The target is the proteinase inhibitor I42 chagasin domain-containing protein from Geobacter pickeringii, possibly just one domain of it: MRLAVGETHRLRLTGRGSAGYGWEMSVTGDGEAVRVTKEFLPLPPTLPTGGPLPPGYSRDEEVVITALAPGTATVRLVQRRAWEREKPPLKELLLGVRVTGRAGGAD

The starting design is a helical, 84-residue minibinder: MNEFVEAAVKFFSEQYPFLTKKQLRLFRKALRKMVELMKKTGSAKLVERYARRFLKKVKSKLFRQIIKPYFKAFIKSLVDKYGR

Backbone model:
């Protein structure tokens, strides 16, 4: 993806926490080019009042990528169980991020 | 093996931050016992029986709902590690 300095990109990650899978994030390349945060989305309003959960309910997460400086970075997102380090991840996403200068750059 | 349980408990606490310290302690105890039973007996059926019995004793419907599918995933991992 391409971002100009000051732009943000938001990505929703489907949770599978009821089965023990969590999302893990890492950044390689120009680490100063981007700021990446990852947070759980809000719980349903019926919690914590003890309302029933849907079968297999899992919290989704949101990743926010903020472009800070020209450069390139790769954001790696893997979905795995913390206790199954020797197994391949359930899912893996590699997001290439190219950060360009101010809006209105060539082309 | 303690790492196996501790990783699961840490993950569980991060997913469900509204759970009490007592509920997390009960969850940890249950996981430790399942590991112990699997190591001692090699029997997934005995571990599943223990898990079912534990779930019947849980008073909170919400807590039971949360841990039940997690127990299934954890037992599967134990079978993979110790069963064959």
């Amino acid at each position: 993806m391409r971002l100009a300095v000051g732009e943000t990109h938001r990505l929703r990650l489907t949770g599978r926490g009821s089965a023990g899978y969590g999302w893990e994030m890492s950044v390689t390349g120009d680490g100063e080019a981007v700021r990446v945060t990852k947070e759980f989305l809000p719980l349903p309003p019926t919690l914590p009042t003890g309302g029933p959960l849907p079968p297999g309910y899992s919290r989704d997460e949101e990743v926010v990528i903020t472009a800070l400086a020209p450069g390139t970075a790769t954001v790696r997102l893997v979905q795995r169980r913390a206790w199954e380090r020797e197994k391949p991840p359930l899912k893996e996403l590699l997001l290439g991020v190219r950060v360009t200068g101010r809006a209105g750059g060539a082309d | 093996m303690n790492e196996f349980v501790e990783a699961a408990v840490k993950f569980f606490s991060e997913q469900y931050p509204f759970l009490t310290k007592k509920q997390l302690r009960l969850f940890r105890k249950a996981l430790r016992k399942m590991v112990e039973l699997m190591k001692k007996t090699g029997s997934a059926k005995l571990v599943e029986r223990y898990a079912r019995r534990f779930l019947k004793k849980v008073k909170s419907k919400l807590f039971r709902q949360i841990i039940k599918p997690y127990f299934k995933a954890f037992i599967k991992s134990l079978v993979d590690k110790y069963g064959r």

The site is mostly loops, covering the target's G17 to Y21, G50 to G56, R81 to E84 and K87, with G22 and F40 on strands. Nothing here was measured: structures and binding effects alike are computational predictions.

Each mutant is compared with the parent, the best design so far. Swaps are always in the binder.

## F11L

This swap trades a ring in helix 1 for a smaller aliphatic side chain. The starting design has no reliable placement on the target, so F11 has no known partners. In a word, the prediction is neutral. The mutant is no easier to place.

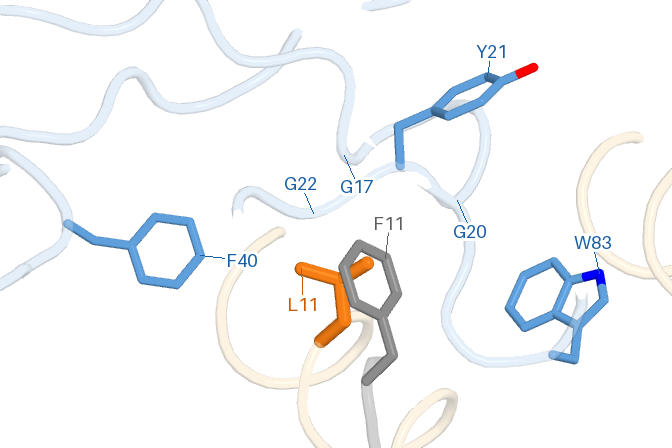
F11L near the target's G20, Y21 and G22, with the old side chain gray, the new one orange and target residues blue. Only one of the repeated predictions is pictured each time, with dashes for its possible hydrogen bonds; the text goes by what most predictions agree on, which may be fewer bonds.

## A8I

A8, also in helix 1 and without defined contacts, becomes a bulkier isoleucine. What this produces is essentially unaltered predicted binding. The docking stays uncertain.

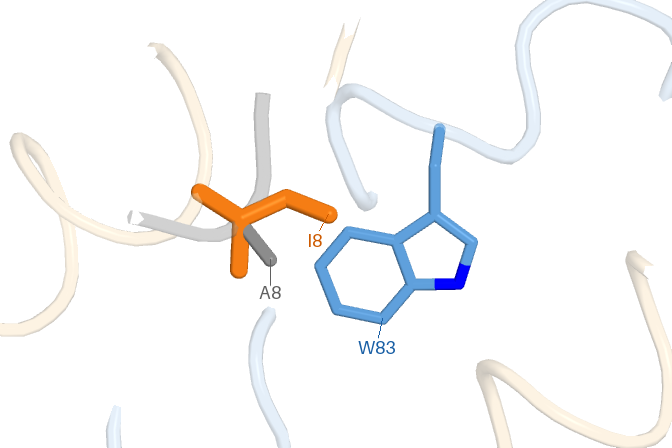
A8I with the target's W83.

## F11M

Here the unplaced F11 ring becomes a flexible methionine. As far as modelled binding goes, the swap is neutral. There is still no dependable interface to interpret.

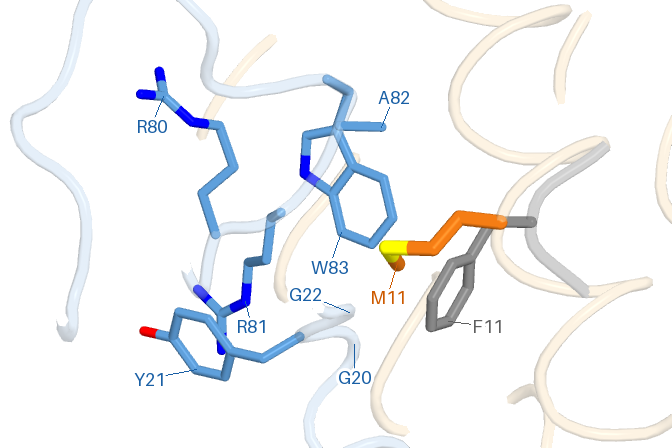
F11M with the target's G20 to G22 and R80 to W83.

## L62A

L62, in helix 4 with no established partner, is trimmed to alanine. I'd sum up the prediction as neutral. The binder's position remains unresolved.

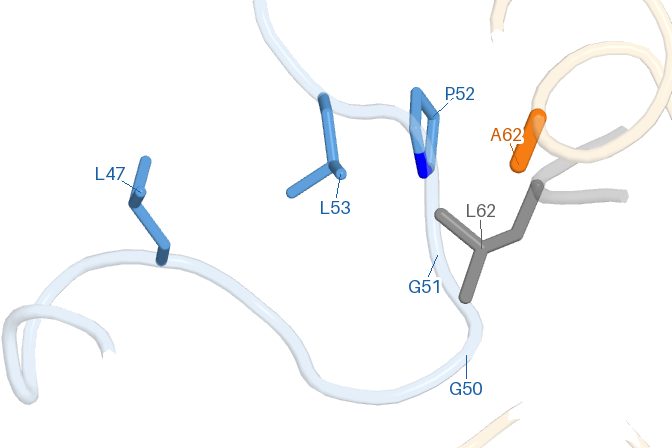
L62A with the target's L47 and G50 to L53.

## Q65T

Q65, a turn further along and likewise unplaced, becomes a shorter polar residue. Predicted binding comes out about the same, again without a trustworthy pose.

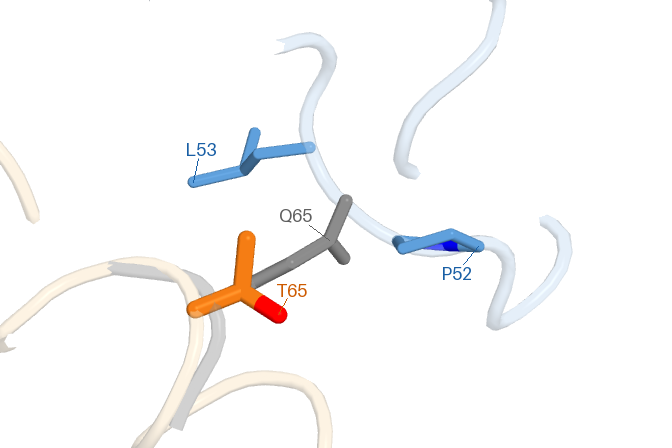
Q65T with the target's P52 and L53.

## I66A

This swap strips hydrophobic bulk from I66, whose contacts are also unknown. For computed binding, it is neutral. With neither design reliably docked, such ties say little about what a position needs.

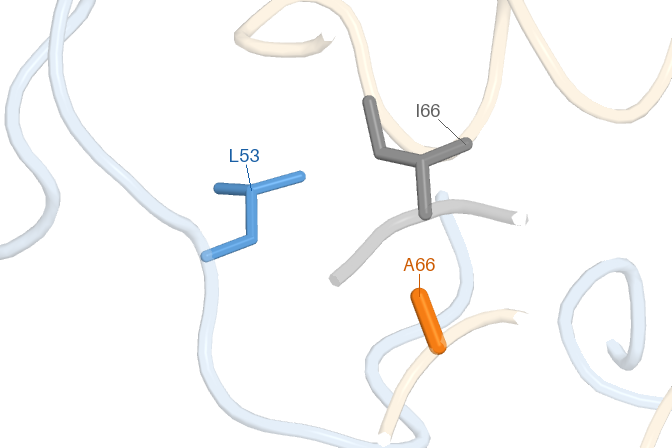
I66A with the target's L53.

## L62M and P69R

Two helix 4 residues with no assigned contacts change together. In a word, the prediction is better, and this mutant becomes the parent.

The binder now has a defined pose, with M62 against the target's P52 and R69 against its S18. Removing a proline may steady the helix, and methionine may mold to the target's proline ring, but this mutant can't separate the two effects.

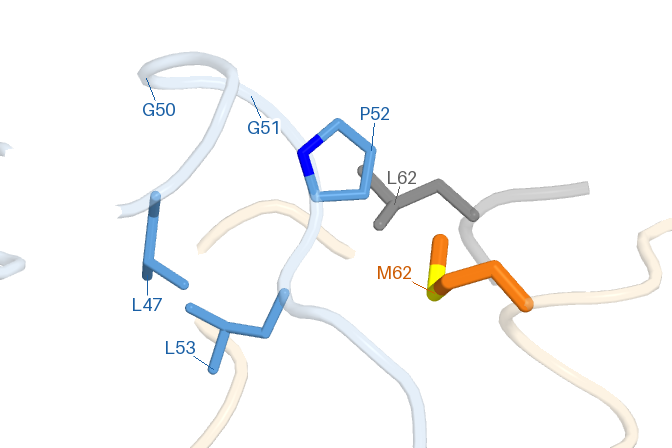
L62M with the target's L47 and G50 to L53.

## R69Y

R69, resting against the target's S18, becomes tyrosine. The result is weaker predicted binding, so the parent stays.

Y69 lies against the target's G56 instead, and the binder's D80 ends up near the target's E84. Repulsion between those negative charges may contribute to the loss.

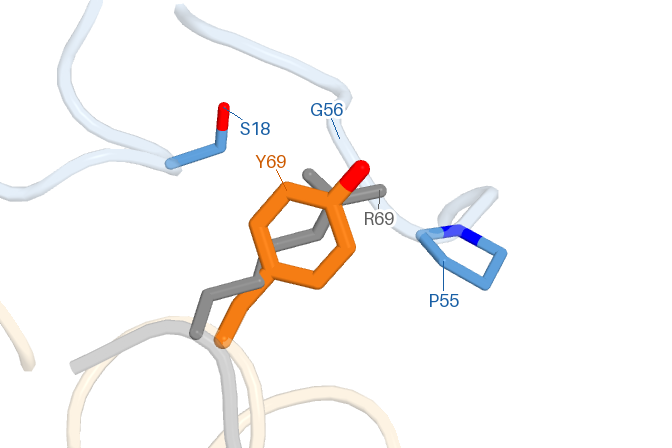
R69Y with the target's S18, P55 and G56.

## F18I and F74W

The binder's loop residue F18 touches the target's P52 and L53, while F74 in helix 4 meets its W83. As far as modelled binding goes, changing both is detrimental.

I18 keeps P52 but loses L53, and W74 still meets W83. Elsewhere, the binder's F11, S77 and D80 pick up the target's W83, E84 and K87, respectively, while R69 leaves S18. Isoleucine may cover the loop less well, though either swap could be responsible.

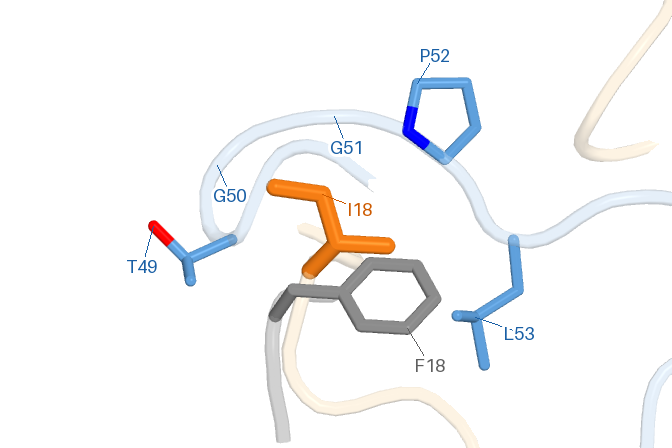
F18I with the target's T49 to L53.

## S77L

S77 in helix 4 hydrogen-bonds to the target's W83 and E84, and here it becomes leucine. I'd sum up the prediction as much worse.

The binder can no longer be placed reliably. Leucine is larger and has no hydroxyl, so it probably both crowds this spot and forfeits the hydrogen bonds.

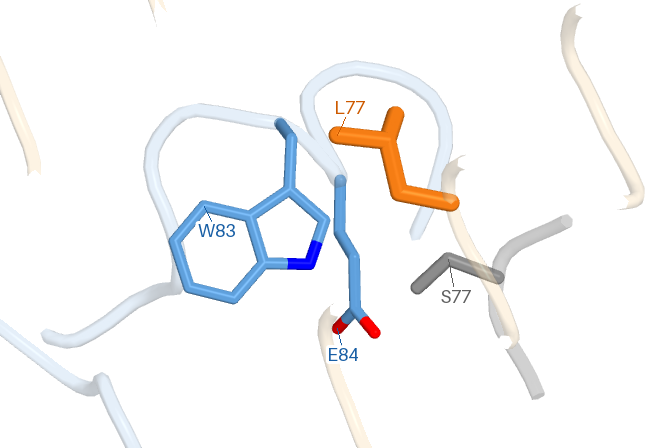
S77L with the target's W83 and E84.

## R69H

Histidine replaces the arginine that leans on the target's S18. What this produces is weaker predicted binding.

The pose becomes uncertain. Histidine is shorter and mostly uncharged, so reach or charge may be what is missing.

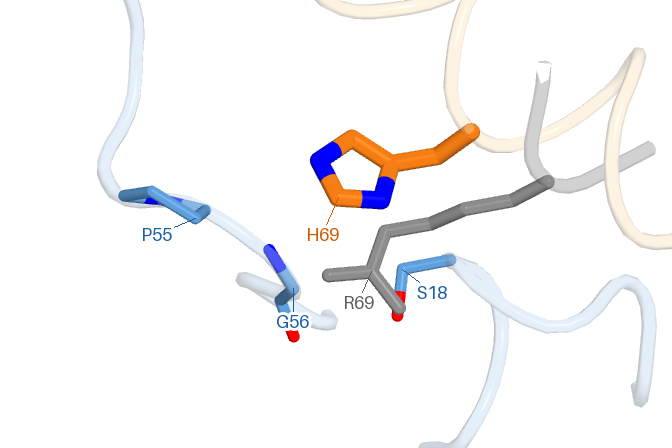
R69H with the target's S18, P55 and G56.

## Q15L

Q15 in helix 1 sits against the target's F40. For computed binding, leucine here is detrimental.

L15 touches the target's G17, F40 and R59, with a backbone hydrogen bond to R59, and other contacts appear further away. However, the binder's F18 trades the target's P52 and L53 for L43, and Q65 loses P55. Disturbing the hold on this proline-rich loop may cost more than the gains repay.

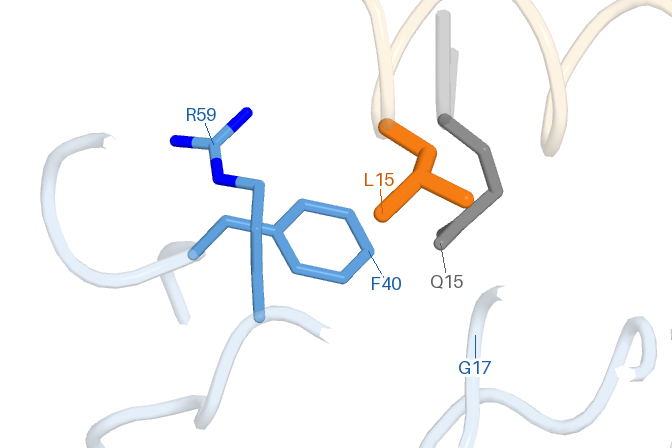
Q15L with the target's G17, F40 and R59.

## Q65E and R69P

The binder's Q65 contacts the target's P55, and R69 its S18. One becomes acidic and the other returns to proline. In a word, the prediction is worse.

Both new residues only graze those partners. Proline may disturb helix 4, but the glutamate could share the blame.

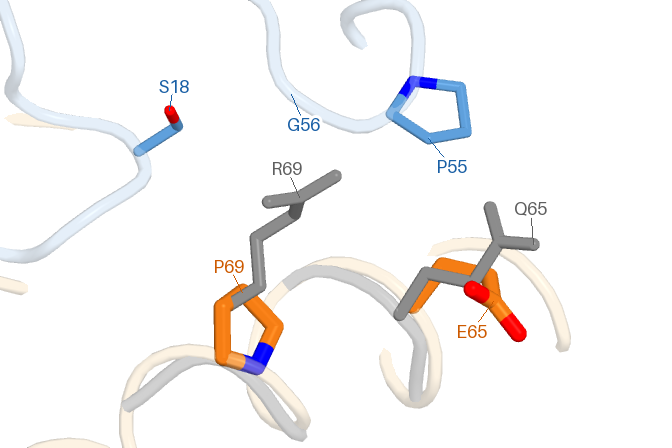
R69P and Q65E with the target's S18, P55 and G56.

## F11L and R69E

In this parent, F11 lies across the target's G20, Y21 and G22, while R69 meets its S18. Swapping both yields weaker predicted binding.

The pose shifts. L11 keeps only G22, and E69 hardly reaches S18. The binder's E14 gains the target's F40 and R59, but its A7 loses A82 and its F18 loses P52. A flat ring probably suits the exposed glycine backbone better, although the charge reversal at 69 clouds that reading.

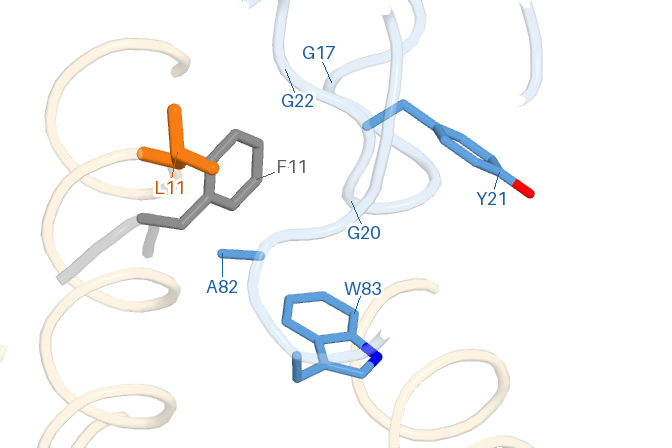
F11L with the target's G17, G20 to G22, A82 and W83.

## F4L

F4, early in helix 1, only brushes the target's W83. As far as modelled binding goes, leucine is strongly beneficial, and this mutant is the new parent.

L4 settles against W83, and the binder's S77 gains packing against the target's E84, although R69 leaves S18. The smaller, branched side chain probably fits beside the tryptophan in a way the rigid ring could not.

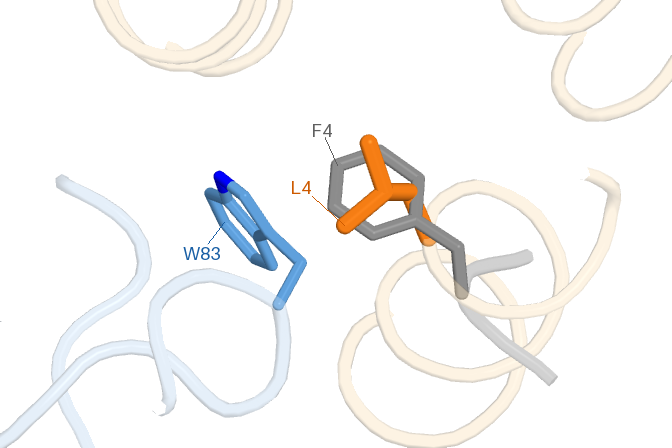
F4L with the target's W83.

## R69H with L4 in place

R69 now rests against the target's G56, and again becomes histidine. I'd sum up the prediction as much worse.

The pose is unreliable once more. Arginine seems to matter whichever residue it touches, and the contacts alone don't explain why.

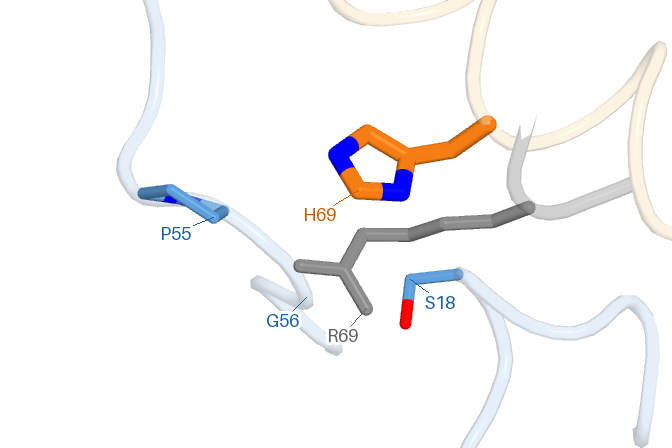
R69H with the target's S18, P55 and G56.

## A8T

The binder's A8 sits against the target's W83. What threonine produces here is far weaker predicted binding.

T8 still touches W83, and the binder's Q15 gains the target's G17, but neighboring A7 loses both A82 and W83. The extra bulk may push helix 1 away. A8I showed no such penalty, but its parent had no settled pose to lose.

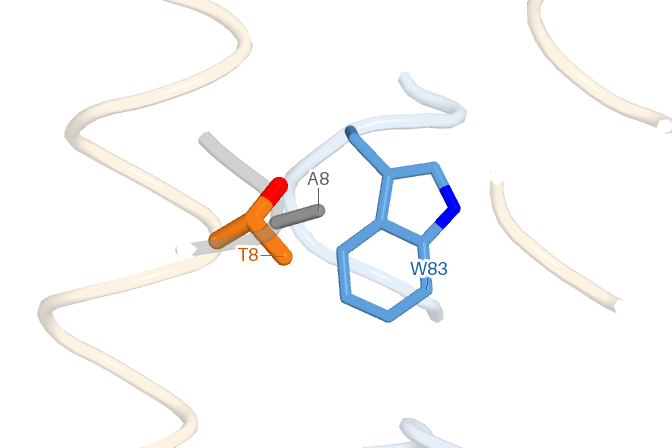
A8T with the target's W83.

## I66Y

I66 in helix 4 touches the target's P55. For computed binding, tyrosine is beneficial, and the mutant becomes the parent.

Y66 lies against the target's L53 and hydrogen-bonds to its backbone, while the binder's Y16 also gains contact with L53. Tyrosine likely suits this loop by offering both a ring for the leucine and a hydroxyl for the exposed backbone.

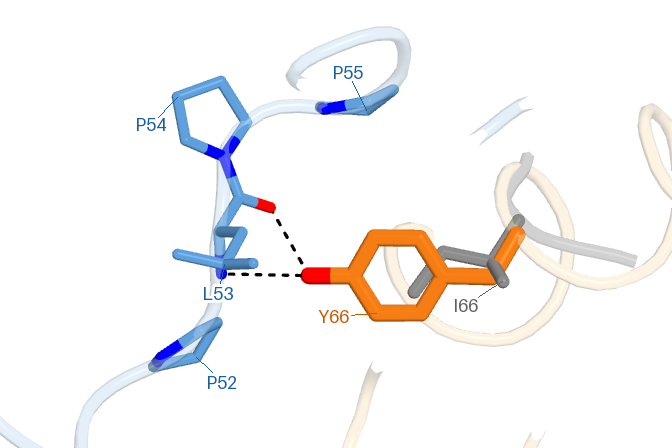
I66Y with the target's P52 to P55.

## What this target wants

The best design carries F4L, L62M, I66Y and P69R. It has a confidently modelled interface and far better predicted binding than the start: MNELVEAAVKFFSEQYPFLTKKQLRLFRKALRKMVELMKKTGSAKLVERYARRFLKKVKSKMFRQYIKRYFKAFIKSLVDKYGR

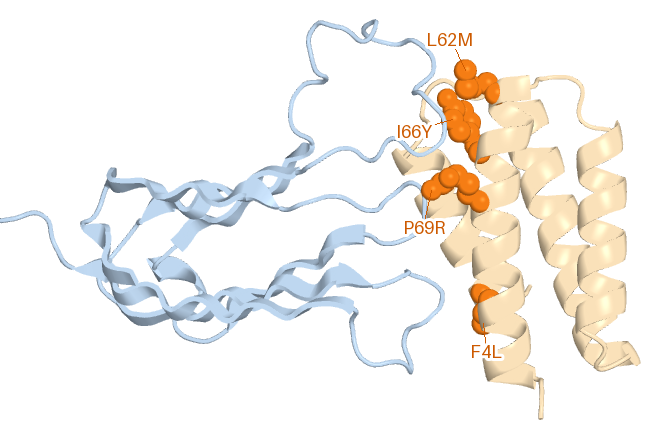
The final complex, with the target pale blue, the binder pale orange and side chains that differ from the start as orange spheres.

Around the target's W83, the predictions favor a close-fitting hydrophobic cluster: leucine at binder position 4, small alanines at 7 and 8, and the rings of Y70 and F74. Beside it, the binder's small, polar S77 hydrogen-bonds to the target's W83 and E84, and D80 forms a salt bridge with its K87.

On the target's glycine-rich stretch from G17 to G22, the modelled interface uses aromatics. The binder's F11 lies across it, Y70 hydrogen-bonds to the G17 backbone, and Q15 touches G17.

Along the target's G51 to G56, the predictions favor rings around L53, supplied by the binder's Y16, F18 and Y66, the last with a backbone hydrogen bond. The binder's M62 and Q65 cover the target's P55, and R69 meets its G56. Several of these positions were never changed alone in a docked design, so their preferences are less certain.

The predictions argue against threonine at binder position 8, leucine at 15 or 77, and giving up the arginine at 69. They also disfavor gaining contacts elsewhere at the expense of those around the target's W83 or its proline-rich loop.